Researcher: The target is the anti-sigma factor antagonist from Nonomuraea.

Target sequence: MSVVNTVPSGEATTTVPPGRATTAARTVVHLSGDVDIFTTARLRRRLINTLTASTGLLVLDLSRVTFCGSGGLGVLIGVQSRAKALGITLALTSLPPHMTRLLRISGLDHRFPIVA

Starting minibinder: PPLSPSTIRRLIRIVLRLMRIFNGFVEDLEEESGGNLSPEEKRIIRIIDRILMVALYILYDELQNN

This is the structural model for those sequences.
């Protein structure tokens, strides 16, 4: 239902390896809260910016996503398309059961590599 | 008697299409308002988005149980 307003929805935090490790390095974005129809634009922009700073692999950690609505699928698809154009792999990790289910229902489970 | 698997799959496809239509409708509303939808309007839209997602999950659970 409603999101508790003490924690912003659609938050993303980025983990980027420090120093000279650029080629095999992976960037991890930790999503949390509700990914709803209104957080879509901010989330898309954040992910695209992170992609352009990434080398080779961007991993989305979905462990703290409490809700993913219709806009969230669109963000995943759009960011995946951009990653492909940049030669970057977009992968998902730590999917809650509701996210696994959503991807299966939508026919998108084969579209995203799932990593440990 | 429960709905057939083929009927349930058809209903799932309909809900997925409704979700796409709804997303487009909200996009249009945000453009018309200059991004200034009221808190009440946003609340109603979030409720509708959640109802669509619940319908999708209920249909999927029904498919798995039949």
């Amino acid at each position: 239902m409603s999101v508790v307003n003490t924690v912003p929805s659609g938050e993303a935090t980025t983990t980027v390896p420090p120093g000279r490790a650029t080629t095999a390095a992976r960037t991890v974005v930790h999503l949390s809260g509700d990914v709803d129809i209104f957080t879509t634009a901010r989330l898309r922009r954040r992910l695209i910016n992170t992609l352009t700073a990434s080398t080779g692999l961007l991993v989305l950690d979905l462990s703290r996503v409490t809700f993913c609505g219709s806009g969230g699928l669109g963000v995943l698809i759009g960011v995946q398309s951009r990653a492909k154009a940049l030669g970057i792999t977009l992968a998902l990790t730590s999917l809650p059961p509701h996210m696994t289910r959503l991807l299966r229902i939508s026919g998108l489970d084969h579209r995203f590599p799932i990593v440990a | 008697p429960p709905l057939s698997p083929s009927t349930i799959r058809r209903l799932i496809r309909i809900v997925l299409r409704l979700m796409r239509i709804f997303n487009g409708f909200v996009e249009d509303l945000e453009e018309e308002s200059g991004g200034n939808l009221s808190p009440e309007e946003k609340r109603i839209i979030r409720i509708i988005d959640r109802i669509l997602m619940v319908a999708l999950y209920i249909l999927y659970d029904e498919l798995q149980n039949n």

Modeller: All the structures and binding effects here are predictions, and none has been measured.

Researcher: The first trial makes the binder replacements F22Q, K42R and Y57W. Phe22 lies against target Ile37, and Lys42 against target Phe38. Tyr57 contacts target Arg101 and Ile105 and hydrogen-bonds to the His98 backbone. What happens?

Modeller: The variant is inferior by the score, so the starting design remains the parent. No reliable bound structure emerges. Polar glutamine may suit Ile37 poorly, or tryptophan may be too bulky, but the effects cannot be separated.

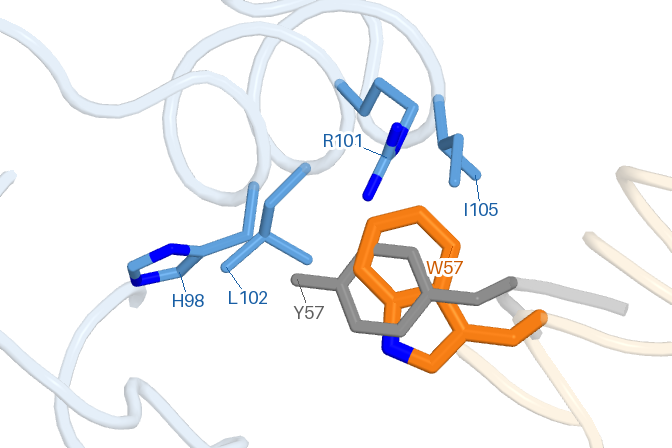
Y57W near target His98, Arg101, Leu102 and Ile105, with the old side chain gray, the new one orange and target residues blue. Throughout, dashed lines are the polar contacts of just the one model drawn; the description keeps to bonds found in a majority of the models.

Researcher: What about K42R with Y60D? Both sit on the binder's second helix, where Tyr60 rests on target Arg101 and Ile105.

Modeller: This pair is predicted to be very helpful and becomes the parent. Arg42 still meets target Phe38. Asp60 keeps the tyrosine's contacts and adds salt bridges to target Arg101 and Arg104, while binder Tyr57 gains a backbone hydrogen bond to Arg101. An acid facing this positive patch is the likeliest explanation, though neither replacement is tested alone.

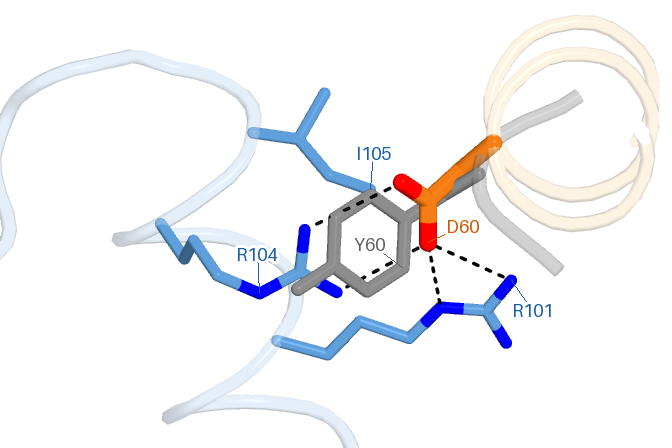
Y60D with target Arg101, Arg104 and Ile105.

Researcher: Next come F22M, V26M and M53V. Binder Phe22 and Val26, on the first helix, touch target Ile37, and Val26 also touches Phe38. Met53 reaches target Phe67, Gly69 and Leu102.

Modeller: The set is predicted to be harmless but no real gain, so the parent stays. Both new methionines preserve the old contacts, while the shorter Val53 reaches only target Phe67. These positions seem to tolerate some exchange of nonpolar side chains.

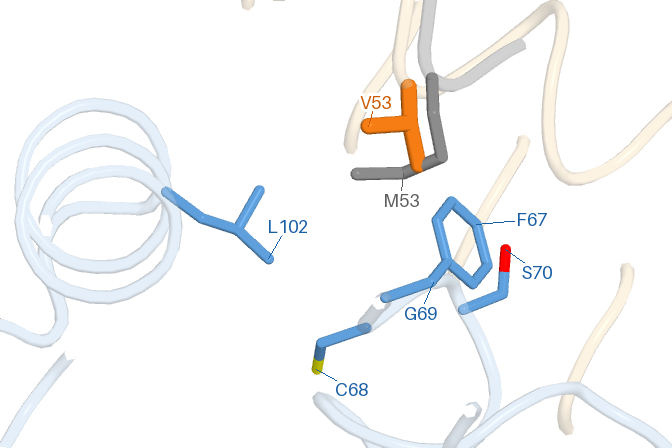
M53V with target Phe67, Cys68, Gly69, Ser70 and Leu102.

Researcher: And E30V, R50L, L56D and Q64H? Binder Glu30 contacts target Phe38, and Arg50 pairs with target Asp34 while lying on Phe67. Leu56 meets target Ile105, and Gln64 grazes target Arg104.

Modeller: They are computed to be strongly unfavorable and are dropped. The complex cannot be modelled with confidence. Losing a salt bridge and putting a charge against nonpolar Ile105 are both plausible causes.

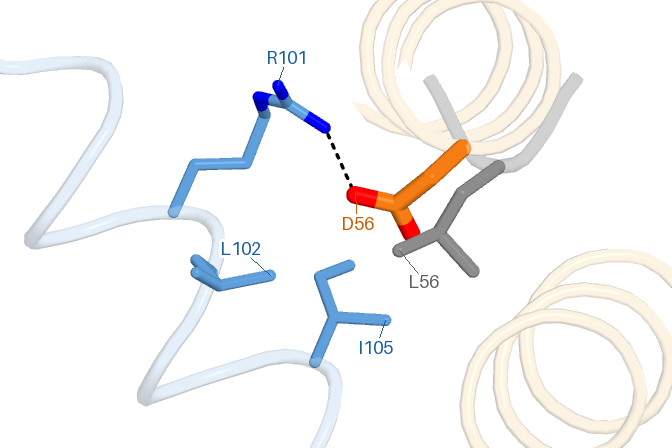
L56D with target Arg101, Leu102 and Ile105.

Researcher: How do L16F, E27D, D49L and D60N fare? Binder Leu16 touches target Ser106, and Glu27 brushes target Thr40 and Arg44. Asp49 hydrogen-bonds to the side chain and backbone of target Ser70, and Asp60 bridges target Arg101 and Arg104.

Modeller: By the score they are far inferior, and the parent stands. Their placement on the target is uncertain. Leucine has no side-chain hydrogen bonds to offer and asparagine has no charge, so two polar anchors may be weakened together.

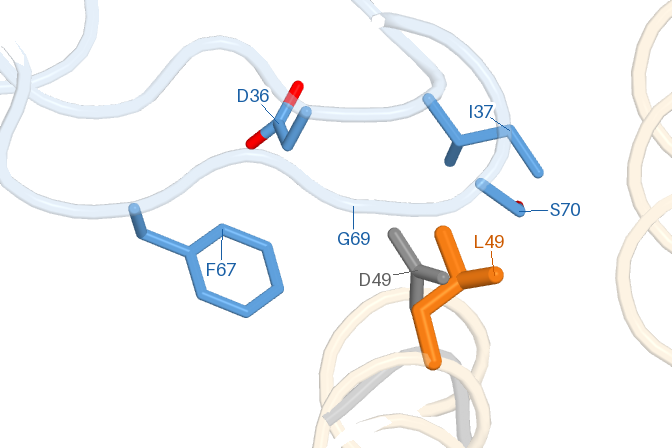
D49L, overlaid on the parent's pose, with target Asp36, Ile37, Phe67, Gly69 and Ser70.

Researcher: Take N23H, D49E and Y57F. Binder Asn23 contacts target Ile37, Asp49 bonds to target Ser70, and Tyr57 lies along target Arg101 and Ile105.

Modeller: Together they are computed to be favorable, and all are carried forward. His23 and Phe57 keep those contacts. The longer Glu49 leaves Ser70, hydrogen-bonds to the backbone of target Ile37, and fits against Asp36, Ile37 and Phe67. That brings like charges close, but binder Arg50 now also pairs with target Asp36, which may offset the repulsion. This rearrangement could explain the gain, though no replacement is isolated.

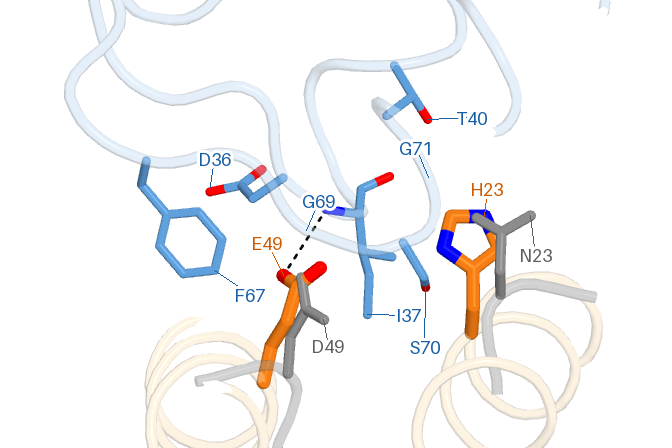
D49E and N23H with target Asp36, Ile37, Thr40, Phe67, Gly69, Ser70 and Gly71.

Researcher: What of P5K, E27Q, I45Y and N66A? Of these binder residues only Ile45 has a steady contact, with target Phe38.

Modeller: This variant is superior by the score and takes over as parent. Tyr45 sits against target Phe38, Gln27 just reaches target Thr40, and binder Arg46 gains contact with target Asp36. Lys5 and Ala66 make no lasting contact. A broad aromatic ring may cover Phe38 better, but the credit belongs to the group.

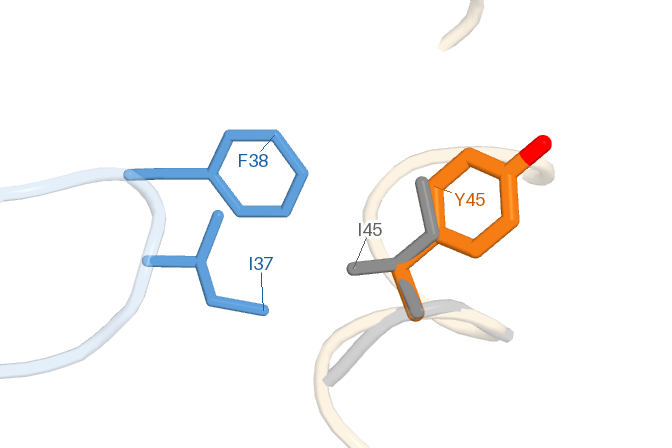
I45Y with target Ile37 and Phe38.

Researcher: Now Y45L, F57Y and D61Q. Binder Tyr45 contacts target Phe38, Phe57 meets target His98, Arg101 and Ile105, and Asp61 forms a salt bridge with Arg101.

Modeller: The combination is predicted to be harmful and is not kept. Leu45 still touches target Phe38, but Tyr57 lacks the contact with target His98, and Gln61 only skims Arg101. The missing salt bridge or the smaller surface at binder position 45 could be responsible.

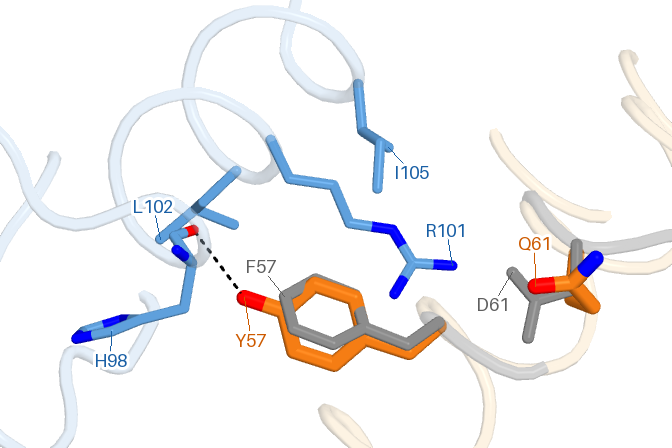
F57Y and D61Q with target His98, Arg101, Leu102 and Ile105.

Researcher: What do E49Q and R50T do? Binder Glu49 sits against target Asp36, Ile37 and Phe67, and Arg50 bridges target Asp34 and Asp36 while resting on Phe67.

Modeller: They are computed to be highly unfavorable, leaving the parent in place. Gln49 retains the packing and the bond to the target Ile37 backbone, without the charge repulsion. Thr50, however, loses the salt bridges and hardly reaches target Phe67. That points to the arginine as the costly loss.

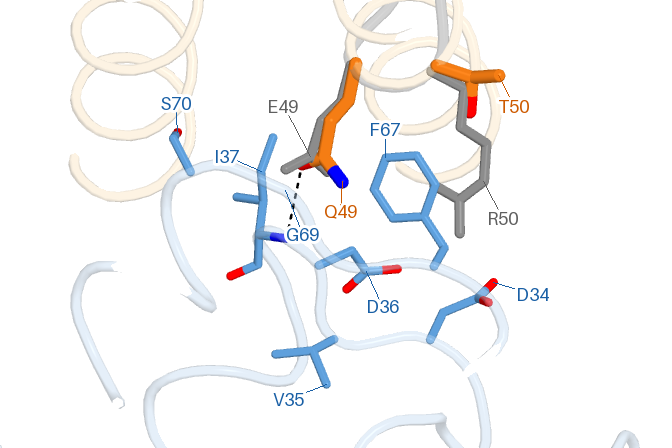
E49Q and R50T with target Asp34, Val35, Asp36, Ile37, Phe67, Gly69 and Ser70.

Researcher: And E49V with R50V, at those same binder positions facing the target's acidic loop?

Modeller: That variant is much inferior by the score and is set aside. Both valines touch target Phe67, and Val49 also meets Ile37, but the salt bridges and backbone hydrogen bond disappear. Nonpolar contact alone apparently cannot replace them.

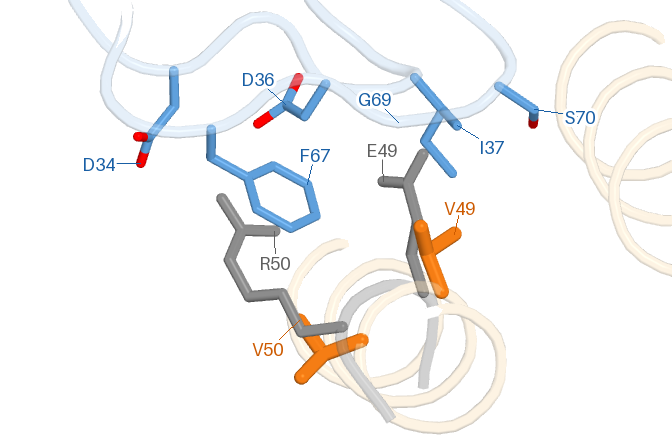
E49V and R50V with target Asp34, Asp36, Ile37, Phe67, Gly69 and Ser70.

Researcher: Consider L16R, R42D and F57M. Binder Leu16 lightly touches target Ile105 and Ser106, Arg42 lies on target Phe38, and Phe57 contacts target His98, Arg101 and Ile105.

Modeller: These are predicted to be very harmful, so nothing changes in the parent. No dependable binding arrangement appears. Arg16 might be repelled by the target's arginine-rich helix, or short Asp42 and flexible Met57 might pack poorly, but the cause is unresolved.

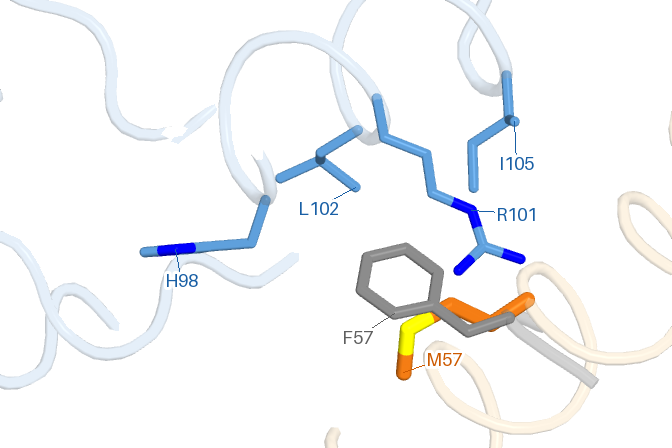
F57M with target His98, Arg101, Leu102 and Ile105.

Researcher: What about V26I, E49L and M53I? Binder Val26 contacts target Ile37 and Phe38, Glu49 bonds to the Ile37 backbone, and Met53 spans target Phe67 and Leu102.

Modeller: The trio is computed to be very unfavorable and is discarded. Ile26 keeps its contacts, but Leu49 touches only target Ile37, with no hydrogen bond, and Ile53 reaches only target Phe67. Binder Phe22 also loses Ile37. Since valine at 53 gives up Leu102 in a harmless variant, position 49 is the stronger suspect.

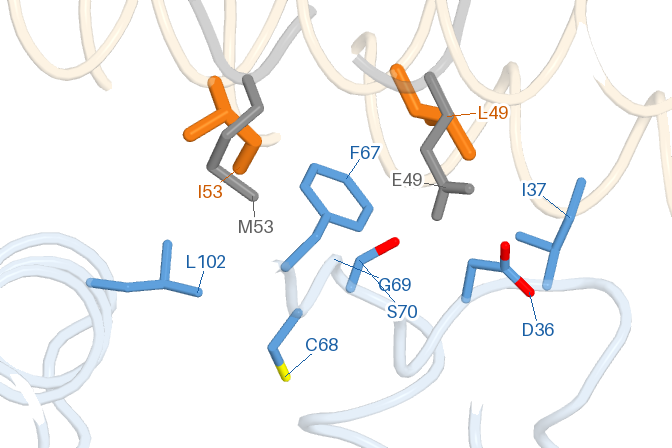
E49L and M53I with target Asp36, Ile37, Phe67, Cys68, Gly69, Ser70 and Leu102.

Researcher: Then R20Y and R50L. Binder Arg20 grazes target Ser70, while Arg50 pairs with target Asp34 and Asp36.

Modeller: The score places this pair as far inferior, and the parent is retained. Tyr20 is just as peripheral as the arginine. Leu50 cannot pair with the aspartates and scarcely meets target Phe67. With binder Glu49 kept this time, the case for needing Arg50 grows.

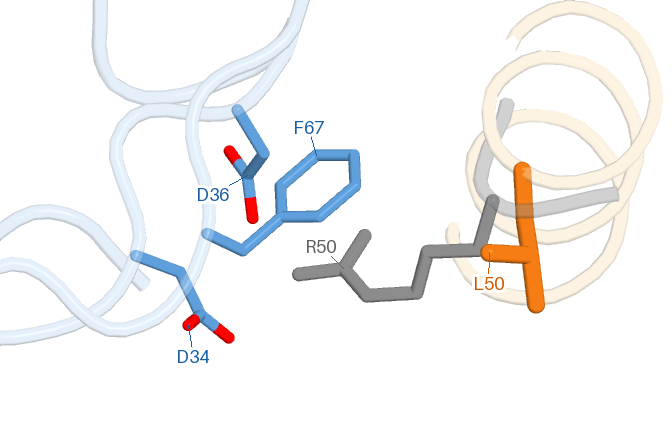
R50L with target Asp34, Asp36 and Phe67.

Researcher: How about P1M, L3M, H23D and R42E? Binder Pro1 and Leu3 have no steady target contact. His23 touches target Ile37 and Thr40, and Arg42 touches target Phe38.

Modeller: They are predicted to be harmful and are left out. Asp23 loses target Thr40 but hydrogen-bonds to Ser70 and the Gly71 backbone, while binder Met19 loses its backbone bond to Ser70. Glu42 still meets target Phe38. The contacts do not clearly explain the decline, although extra acids near the target's acidic loop may contribute.

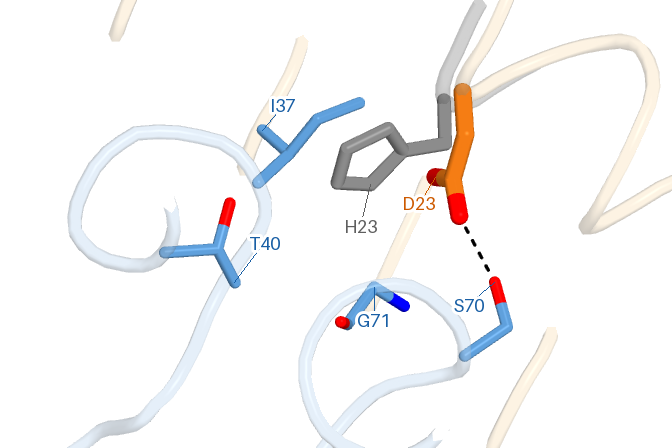
H23D with target Ile37, Thr40, Ser70 and Gly71.

Researcher: And R20Q, R46M and R50V? Binder Arg20 brushes target Ser70, Arg46 lies against target Asp36 and Phe38, and Arg50 bridges target Asp34 and Asp36.

Modeller: The set is computed to be strongly unfavorable, and the parent holds. Gln20 and Met46 reproduce the old contacts, and Val50 still touches target Phe67, but the salt bridges are gone. Removing positive charge opposite the aspartates is again the probable cause.

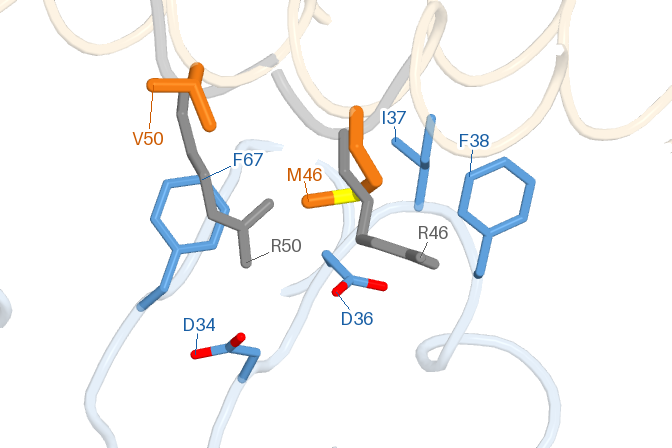
R46M and R50V with target Asp34, Asp36, Ile37, Phe38 and Phe67.

Researcher: What happens with V26F, R46V, L56A and D60L? Binder Val26 and Arg46 both contact target Phe38, Leu56 meets target Ile105, and Asp60 pairs with target Arg101 and Arg104.

Modeller: They are predicted to be very harmful and are not adopted. No trustworthy pose is available to inspect. Leucine cannot make the salt bridges, alanine offers Ile105 less surface, and phenylalanine may crowd Phe38, so several causes are possible.

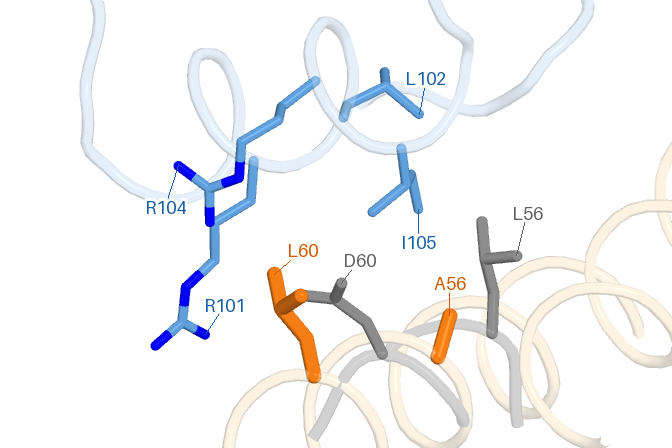
D60L and L56A with target Arg101, Leu102, Arg104 and Ile105.

Researcher: Which design comes out best overall?

Modeller: The one carrying P5K, N23H, E27Q, K42R, I45Y, D49E, Y57F, Y60D and N66A. It is far superior to the start by the score, and its interface is predicted with confidence.

Final minibinder: PPLSKSTIRRLIRIVLRLMRIFHGFVQDLEEESGGNLSPEERRIYRIIERILMVALFILDDELQNA

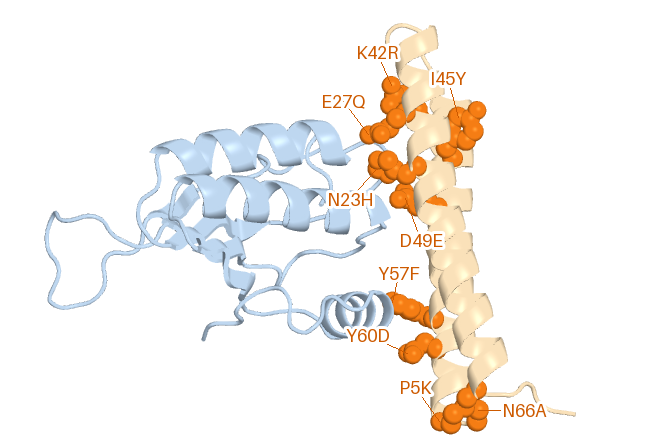
The whole final complex, with the target pale blue, the binder pale orange and side chains that differ from the start as orange spheres.

Researcher: So what does this target want from a binder?

Modeller: The predictions favor opposite charges at two patches, with packing around them. Binder Arg50 faces target Asp34 and Asp36, and every variant replacing it is far inferior by the score. Binder Asp60 and Asp61 face the positive helix bearing target Arg101 and Arg104. Position 49 appears to need a hydrogen-bonding side chain, with glutamate reaching the target Ile37 backbone.

Around target Ile37 and Phe38, the predictions favor nonpolar binder residues at 22 and 26, together with His23, Tyr45 and the long side chains of Arg42 and Arg46. Binder Met53 covers target Phe67 and Leu102, with some tolerance, while Leu56 and Phe57 cover target Ile105.

They argue against removing Arg50, neutralizing the acids at 60 and 61, making 49 nonpolar, or putting acids at 23, 42 or 56. Because the replacements always come in groups, each preference remains an inference.